How does a small protein grip a run of strands and loops where broad tryptophan rings lie beside charged side chains? The rings offer nonpolar surface to bury, but any charge or backbone group covered along with them needs a partner to replace the water it loses. The target here is an SCP-2 sterol transfer family protein from Nannocystis, and the binder is a nanobody.

Target sequence: MNVQRFFNEDLPAALRRNPTGAAEIGGTYQFRISGPGGGEWWVEVTRTKTGVWQGYWPGAQCELAIDSADFKSLVTGDPDMADALATTGRLVVMGSKSLVARVGMLSQL

Starting nanobody: QLQLVESGGGLVQAGGSMRLSCAASRNIADLLMGWHRQAPGKQRELVAKIAGTDTDYADSVKGRFTISRDNTKNTVYLQMNSLKVEDTAVYYCAAADDSVGKLYWGQGTQVTVSS

Folding the sequences together gives this model.
């Protein structure tokens, strides 16, 4: 998977196609992806607003800092990948840790 | 391209009221709009946001500040009541623009609350 394409093309399209799946994921997320192909994206998946925007807004329920290679593993791996990456310091989570478990679901929309 | 221009800031005594305005260069009806602030020596923080009829506020301003919008004027407002010295900050208007998938910021307007 390609991080830039995921946030700029695939995820926005999936949110439009699958609003029920988006509502099941829920929440507000700020992604800070370092390394090749990285960037910053705000993802909002709530009952009243869904979308993906490039940039940084403070105040997400869940903010994740991770490099691009590990992000690919996070979204393609099984549900315990987030714990493994966090334990080794490769994923830094601020805010709601319960929402981290749902990040892999974004790629399955 | 989206341009945001804040106005209405200035000096006000503690306990007073002030209304900020944010004029957008195009229609904002479908956008997620927000107000953020940055106090001296602090990081920028969310104050309030609005999408459709849904609003959300930082705990520190809940009950004192109200975000609203007038879609016919492409304008978002922040009504600030019961102002405190700790509300002193530069206030920024922000927008999440679906058409280009980007977040936009205004240049900010200074609010100074004196005791």
């Amino acid at each position: 998977m390609n991080v830039q394409r995921f946030f700029n093309e695939d995820l926005p399209a999936a949110l439009r196609r699958n609003p029920t799946g988006a509502a099941e994921i829920g929440g507000t997320y700020q992604f800070r992806i370092s390394g090749p192909g990285g960037g910053e994206w705000w993802v909002e998946v709530t009952r009243t607003k869904t979308g993906v925007w490039q940039g940084y807004w403070p105040g997400a329920q869940c903010e994740l800092a991770i490099d691009s290679a590990d992000f690919k593993s996070l979204v393609t791996g099984d549900p315990d990948m987030a714990d493994a990456l966090a334990t080794t310091g490769r994923l830094v989570v601020m805010g709601s840790k319960s929402l981290v478990a749902r990040v892999g679901m974004l790629s399955q929309l | 391209q989206l341009q945001l221009v804040e106005s209405g800031g200035g000096l006000v005594q503690a306990g007073g009221s002030m209304r900020l305005s944010c004029a957008a260069s195009r229609n904002i009806a479908d956008l997620l709009m927000g107000w953020h602030r940055q106090a001296p020596g602090k990081q920028r923080e969310l104050v309030a946001k609005i999408a459709g009829t849904d609003t959300d506020y930082a705990d520190s301003v809940k009950g004192r500040f109200t975000i609203s919008r007038d879609n016919t004027k492409n304008t978002v407002y922040l009504q600030m009541n019961s102002l405190k010295v700790e509300d002193t900050a530069v206030y920024y208007c922000a927008a999440a623009d679906d058409s280009v998938g980007k977040l936009y910021w205004g240049q900010g307007t200074q609010v100074t609350v004196s005791s």

All structures and binding outcomes here are computed, with no measurements behind them. Residues are numbered sequentially along each chain, not by an antibody scheme. Each step modifies the running best and is compared with it.

## Step 1: M33V

Q: Would M33V, in CDR1, help or hurt the interaction with the target?

A: Help, and greatly, according to the prediction. Methionine has no consistent contact with the target, and valine only grazes target W57. Neighbouring binder L32 gains packing against target E44, while binder A96 and D98 lose their packing against target W57 and W53, respectively. These exchanges do not explain so large a gain, though the shorter, branched side chain may seat the loop better. V33 enters the running best.

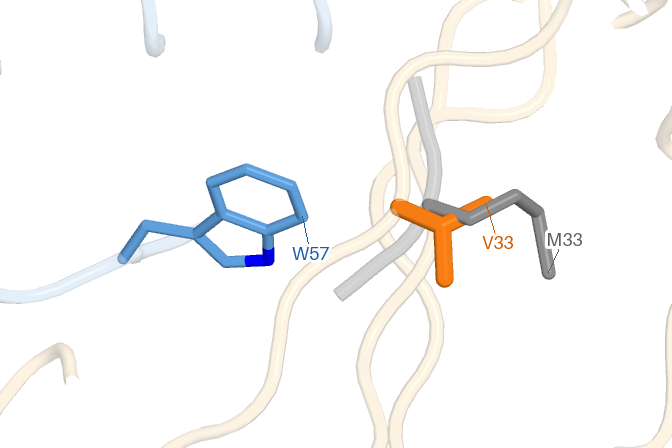
M33V beside target W57, with the old side chain gray, the new one orange and the target blue. Here and below, any dashes link polar atoms that lie close in one sampled model; the text counts only contacts that most of the models share.

## Step 2: D98F

Q: Before I put D98F on the order sheet, does it hurt binding?

A: Yes, predicted binding suffers badly. This CDR3 aspartate forms a salt bridge with target K49 and a hydrogen bond to target W53. Phenylalanine can supply neither, which probably explains why the variant has no reliable placement on the target. D98 stays.

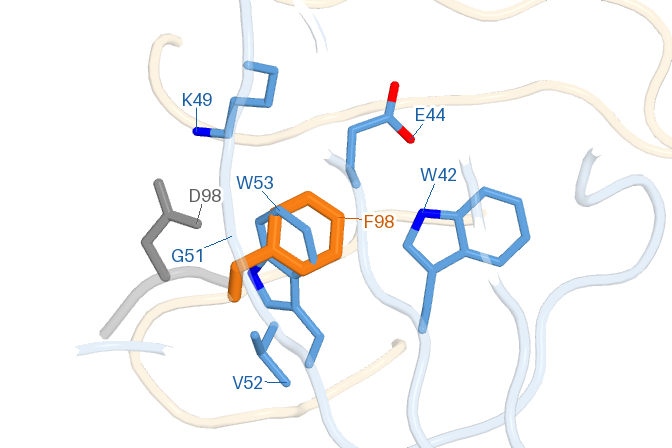
D98F laid onto the earlier pose, near target E44, K49 and W53.

## Step 3: A96Y

Q: Is the A96Y variant predicted to be the better binder?

A: No, it is predicted to be far worse. The methyl group of CDR3 A96 rests against target W53, whereas tyrosine leaves the complex poorly defined. The space there seems too tight for another ring, and alanine remains.

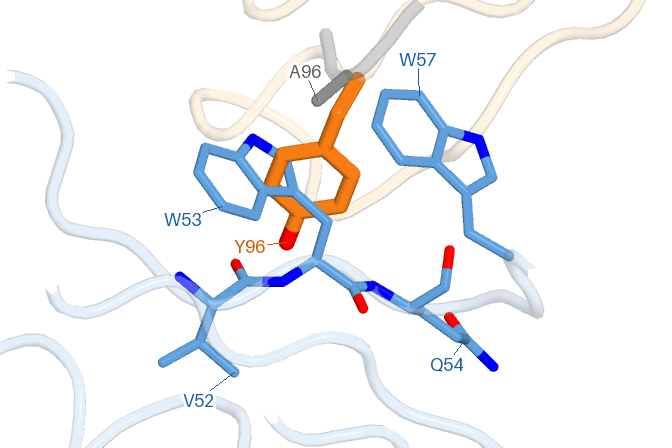
A96Y laid onto the earlier pose, near target W53, Q54 and W57.

## Step 4: A94G and G101I

Q: Give me a call on A94G with G101I: keep, cut, or indifferent?

A: Cut; modelled binding worsens sharply. In CDR3, A94 lies against target W57, and G101 shares a backbone hydrogen bond with target Q54. The variant finds no convincing bound arrangement. Removing the methyl could leave a gap, and branched isoleucine could strain the loop, but the two effects cannot be separated.

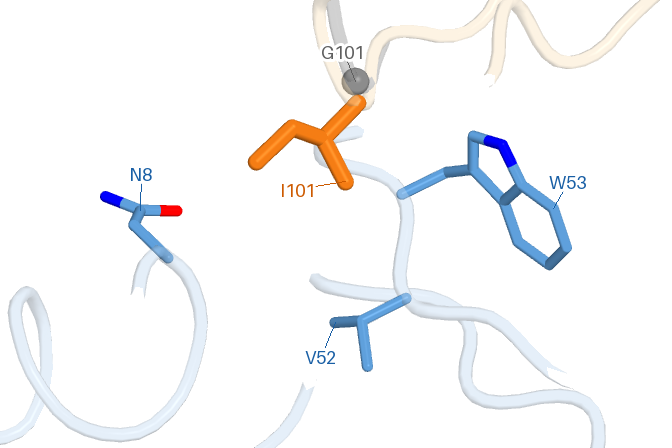
G101I near target N8, V52 and W53.

## Step 5: G101R

Q: How do you rate G101R as a modification to binding?

A: Beneficial, the prediction says. Arginine preserves the backbone bond to target Q54 and adds a hydrogen bond to the backbone of target N8. That extra reach apparently outweighs bringing a positive charge close to target R16. R101 joins V33 in the running best.

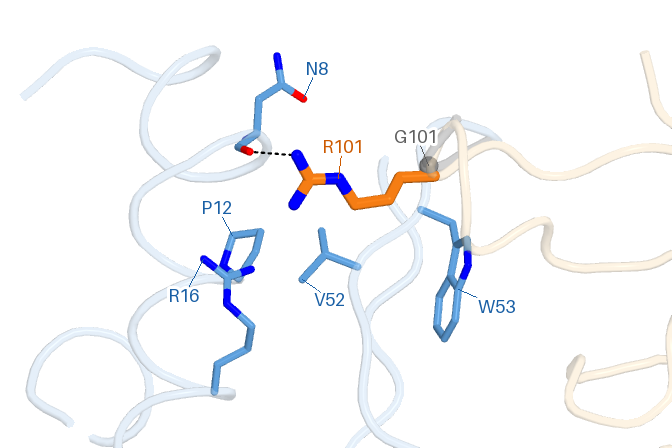
G101R near target N8, P12 and R16.

## Step 6: L103P

Q: Does L103P weaken the interaction between binder and target?

A: Yes, the predicted interaction is much weaker. CDR3 L103 nestles among target W42, W53, G55, Y56 and W57, and its backbone pairs with target Q54. With proline, the binder cannot be placed with any certainty. Proline lacks both leucine's reach and a backbone amide hydrogen, so it probably disrupts packing and pairing together. L103 stays.

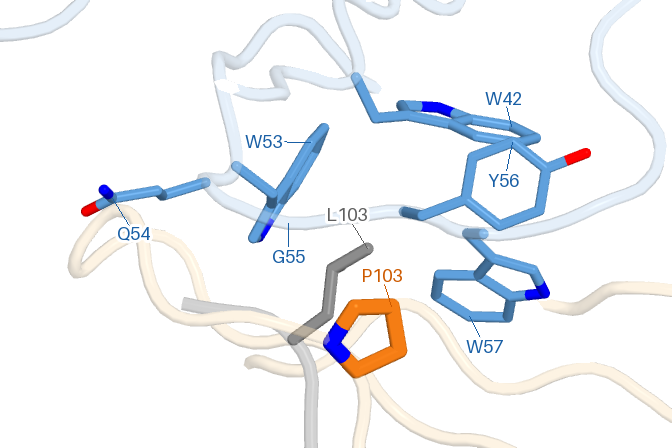
L103P among target W42, W53, Q54 and W57.

## Step 7: A95L

Q: Would A95L, in CDR3, help or hurt?

A: Help; computed binding improves. Leucine, like alanine, only brushes target W57, so the benefit is probably indirect. Binder L32 now packs against target W53 and leaves target K49. Binder A51 gains contact with target E44 and a backbone hydrogen bond to target T48, while binder D54 lets go of that threonine. L95 is carried forward with V33 and R101.

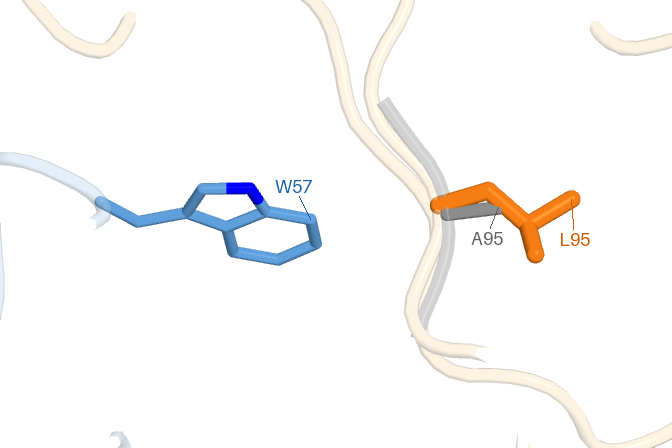
A95L beside target W57.

## Step 8: A51F and T53S

Q: Before I order A51F with T53S, does this CDR2 pair hurt binding?

A: Yes, binding is expected to suffer greatly. Phenylalanine lies against target T48 and K49, but alanine's contact with target E44 goes, and both replaced positions lose their backbone hydrogen bonds to target T48. Binder D54 regains that threonine, while binder L32 leaves target W53. The ring may displace CDR2, though serine could contribute. Neither replacement is kept.

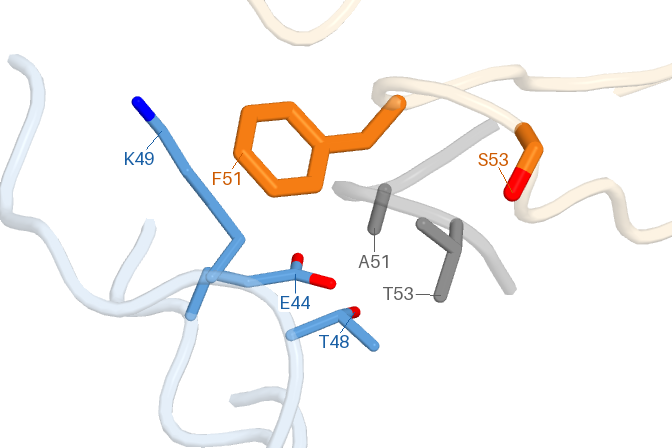
A51F and T53S near target E44, T48 and K49.

## Step 9: L31I and R101K

Q: Is the variant with L31I and R101K predicted to bind better?

A: No, much worse. CDR1 position 31 loses its faint contact with target K49. Lysine keeps the backbone pairing with target Q54, but not arginine's bond to target N8 or its packing against target P12. Binder T53 also loses its bond to target T48. Both replacements look conservative, and this step cannot apportion the loss between them. The running best is unchanged.

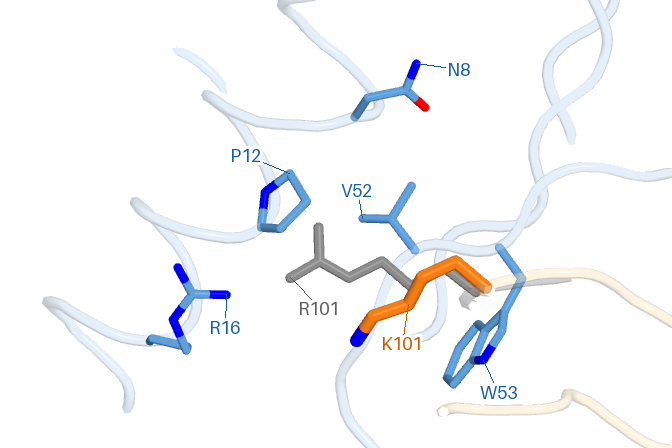
R101K near target N8, P12 and R16.

## Step 10: R101G

Q: What is your call on R101G: keep, cut, or indifferent?

A: Cut; predicted binding worsens. Glycine still pairs with target Q54 and removes the like charge near target R16, but it cannot reach target N8 or P12. CDR2 contacts shift too, with binder D54 taking over from binder T53 at target T48. Arginine's contacts again seem worth their electrostatic cost, and R101 is retained at this step.

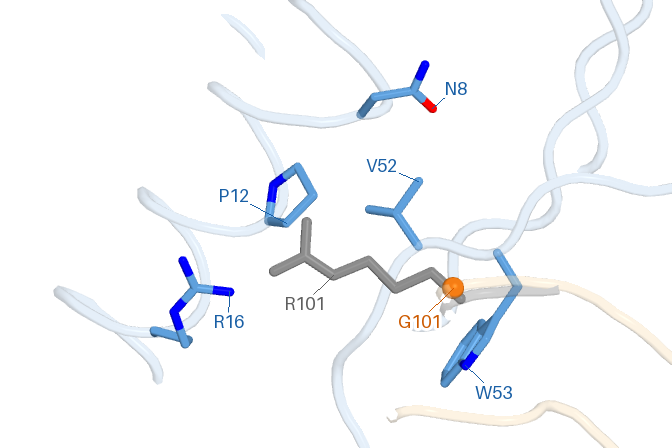
R101G near target N8, P12 and R16.

## Step 11: L95W and R101G

Q: How do you rate L95W combined with R101G?

A: Beneficial, by prediction. Glycine again gives up target N8 and P12, and since that replacement alone is harmful, the credit goes to tryptophan. W95 only skims target W57, yet binder D54 now packs against target T48 and hydrogen bonds to it through both backbone and side chain. The large ring may support the binding loops from within the nanobody. The running best now carries V33 and W95, with glycine back at 101.

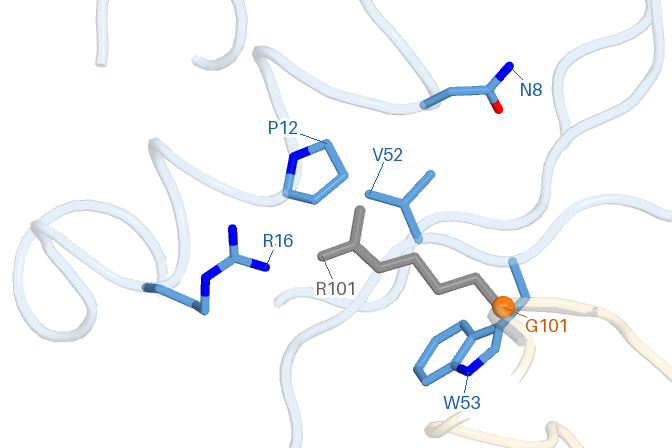
R101G, one replacement of this pair, near target N8, P12 and R16.

## Step 12: A51Y

Q: Does A51Y weaken the interaction?

A: Yes, it greatly weakens the modelled interaction. Tyrosine leans on target T48 and K49, but binder positions 51, 53 and 54 all lose their backbone hydrogen bonds to that threonine. Gains elsewhere, including a bond from binder H36 to target W57, do not compensate. Bulk here probably pushes CDR2 out of position, so A51 stays.

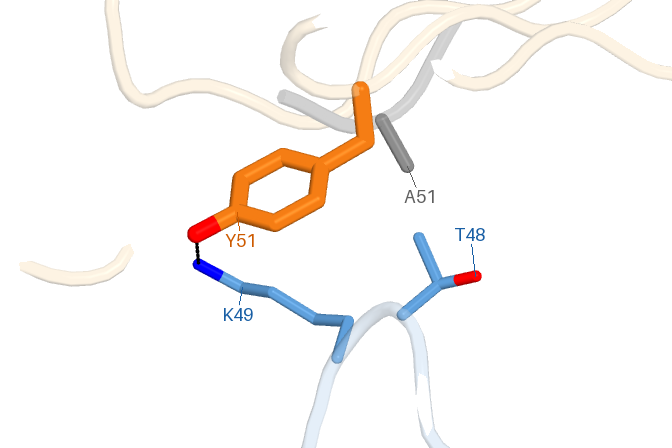
A51Y near target T48 and K49, with the old binder laid onto the new pose.

## Step 13: L32W

Q: Would L32W help or hurt the interaction?

A: Hurt, severely, in the prediction. CDR1 L32 fits against target W53 and W57, whereas the tryptophan variant yields no trustworthy complex. A rigid indole is presumably too large for the space that leucine fills. L32 remains.

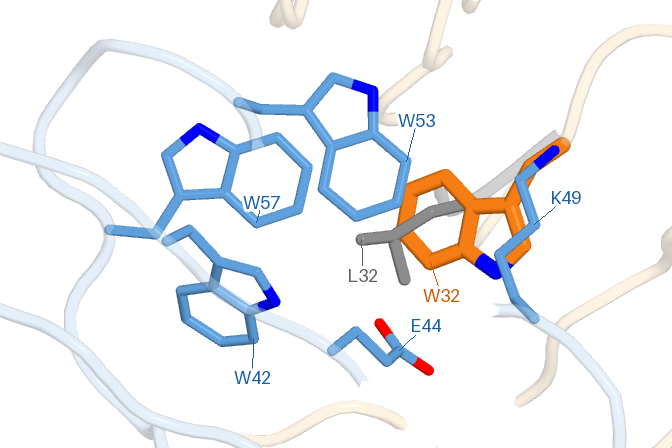
L32W among target W42, K49, W53 and W57.

## Step 14: G101M

Q: Before G101M goes on the order sheet, does it hurt binding?

A: No, it is predicted to be essentially neutral. Methionine keeps the backbone bond to target Q54 and adds packing against target N8 and P12, without arginine's hydrogen bond. Meanwhile binder D54 loses part of its hold on target T48. The gains and losses may cancel, and the running best keeps glycine.

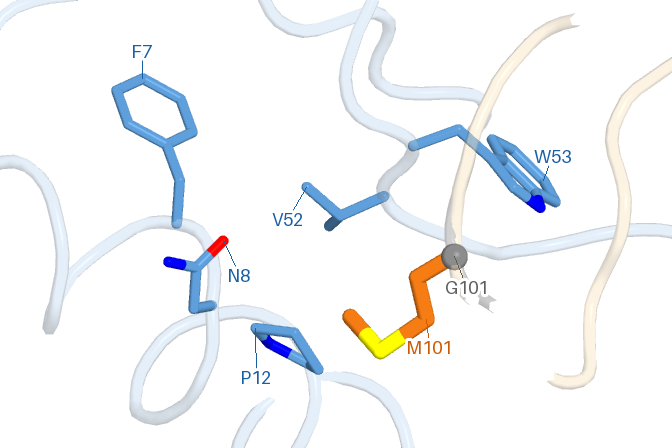
G101M near target F7, N8 and P12.

## Step 15: G34H and G52F

Q: Is G34H with G52F predicted to make a better binder?

A: No, a far worse one. CDR1 G34 lightly touches target W57, and CDR2 G52 just reaches target T48 and K49. With both enlarged, no dependable binding geometry emerges. Glycines often occupy tight spaces or turns, so either replacement could be responsible. Both glycines stay.

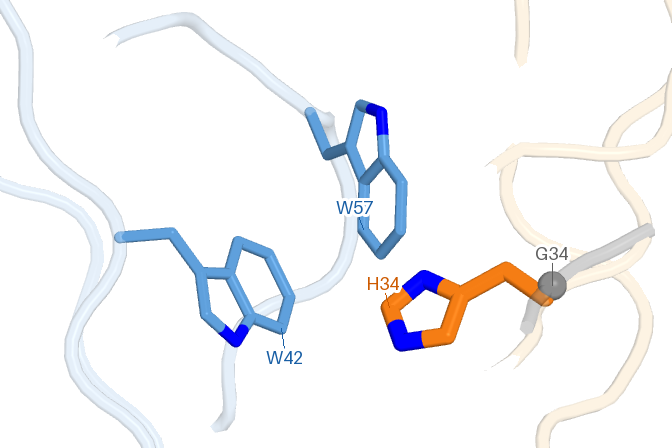
G34H laid onto the earlier pose, near target W42 and W57.

## Step 16: T53L

Q: Give me a call on T53L: keep, cut, or indifferent?

A: Indifferent; computed binding is about flat. This CDR2 position bonds to target T48 through its backbone, which leucine does as well. Leucine adds packing against that threonine, but binder D54 loses its own packing and backbone bond there, in what looks like an even trade. T53 is retained.

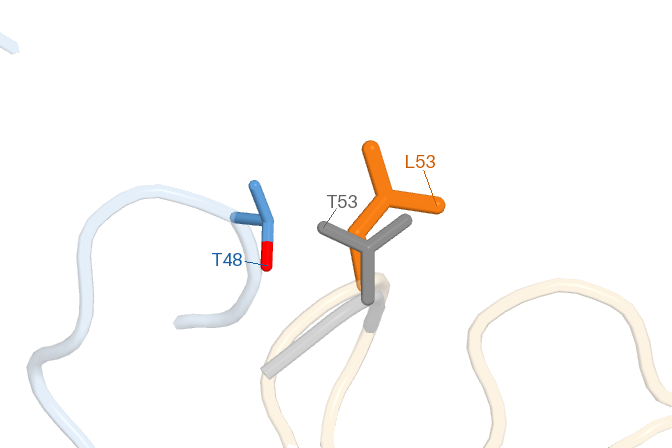
T53L beside target T48.

## Step 17: A51F and W95A

Q: How do you rate A51F together with W95A?

A: Very harmful, the prediction says. Phenylalanine contacts target T48 and K49 but forfeits the backbone bond to the threonine, and position 95 loses its slight contact with target W57. Binder D30 and L32 also release target K49 and W53, respectively. Earlier steps suggest that both replacements contribute, and neither is carried forward.

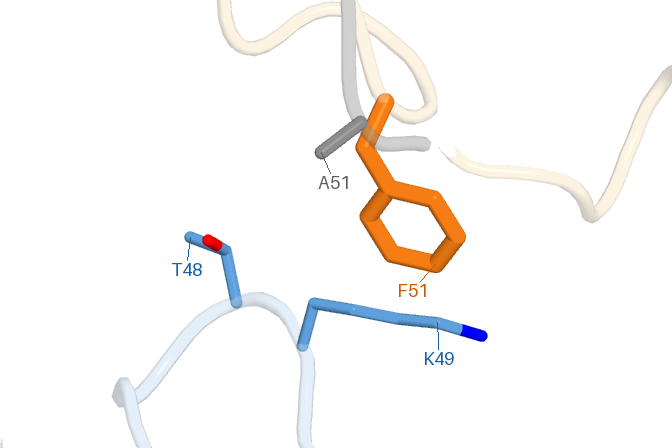
A51F near target T48 and K49, with the old binder laid onto the new pose.

## Step 18: L103M

Q: Does L103M weaken the interaction with the target?

A: Yes, the predicted interaction weakens. Methionine preserves the backbone pairing with target Q54 and most of leucine's packing, but no longer meets target Y56. The penalty is milder than proline's, suggesting that a flexible nonpolar chain partly substitutes for leucine's branched shape. L103 stays.

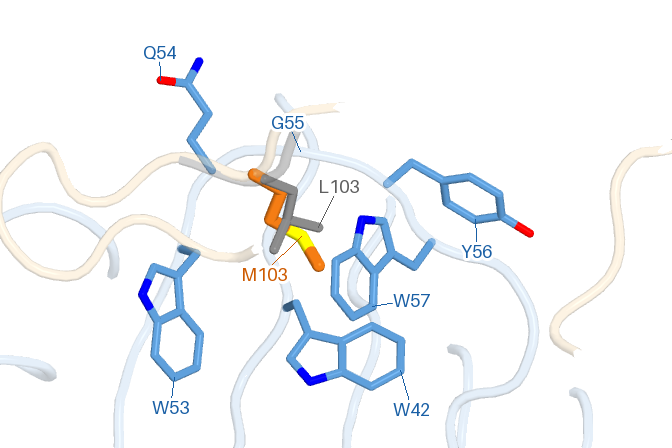
L103M among target W42, W53, Y56 and W57.

## Step 19: D30Y and W95Y

Q: Would D30Y with W95Y help or hurt?

A: Hurt; expected binding falls steeply. CDR1 D30 bonds through its backbone to target K49, and binder W95 makes only glancing contact with target W57. The double variant has no well-defined position on the target. The contacts do not reveal which tyrosine is responsible, and neither is kept.

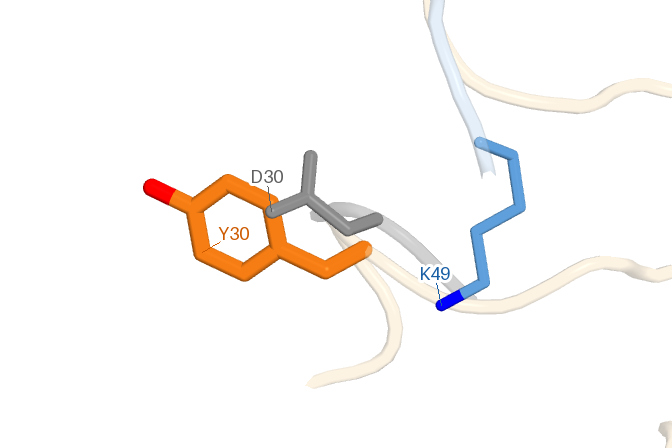
D30Y laid onto the earlier pose, beside target K49.

## What this target wants

The best design overall comes from step 11. It differs from the start by M33V and A95W and is predicted to bind far better, with a confidently modelled interface.

Final nanobody: QLQLVESGGGLVQAGGSMRLSCAASRNIADLLVGWHRQAPGKQRELVAKIAGTDTDYADSVKGRFTISRDNTKNTVYLQMNSLKVEDTAVYYCAWADDSVGKLYWGQGTQVTVSS

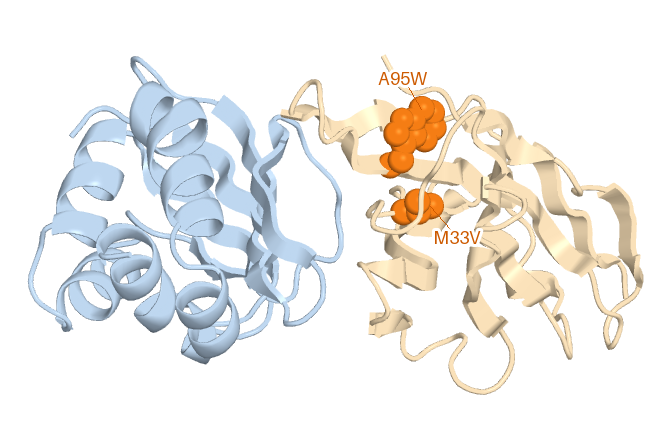
The final complex, with the target pale blue, the binder pale orange and the side chains that differ from the start as orange spheres.

The predictions favor closely fitted nonpolar side chains against target W53 and W57: leucine at binder positions 32 and 103, and alanine at 96 and perhaps 94. Framework H36 and W105 cover target W57 and P58. Polar contacts complete the interface, with binder D98 pairing with target K49, binder K49 with target E44, and the CDR3 backbone with target Q54. A small residue at binder position 51 appears to let the CDR2 backbone bond to target T48.

They also favor valine at binder position 33 and tryptophan at 95, although these hardly touch the target. Binder position 53 accepts leucine, and 101 accepts methionine. Arginine at 101 improves on glycine but is untested alongside W95.

The replacements to avoid, by these predictions, are aromatic rings at binder positions 32, 51, 96 and 98, and proline or, less severely, methionine at 103. This surface is rich in rings, yet it appears best met by compact side chains that let backbone and charged groups reach their partners.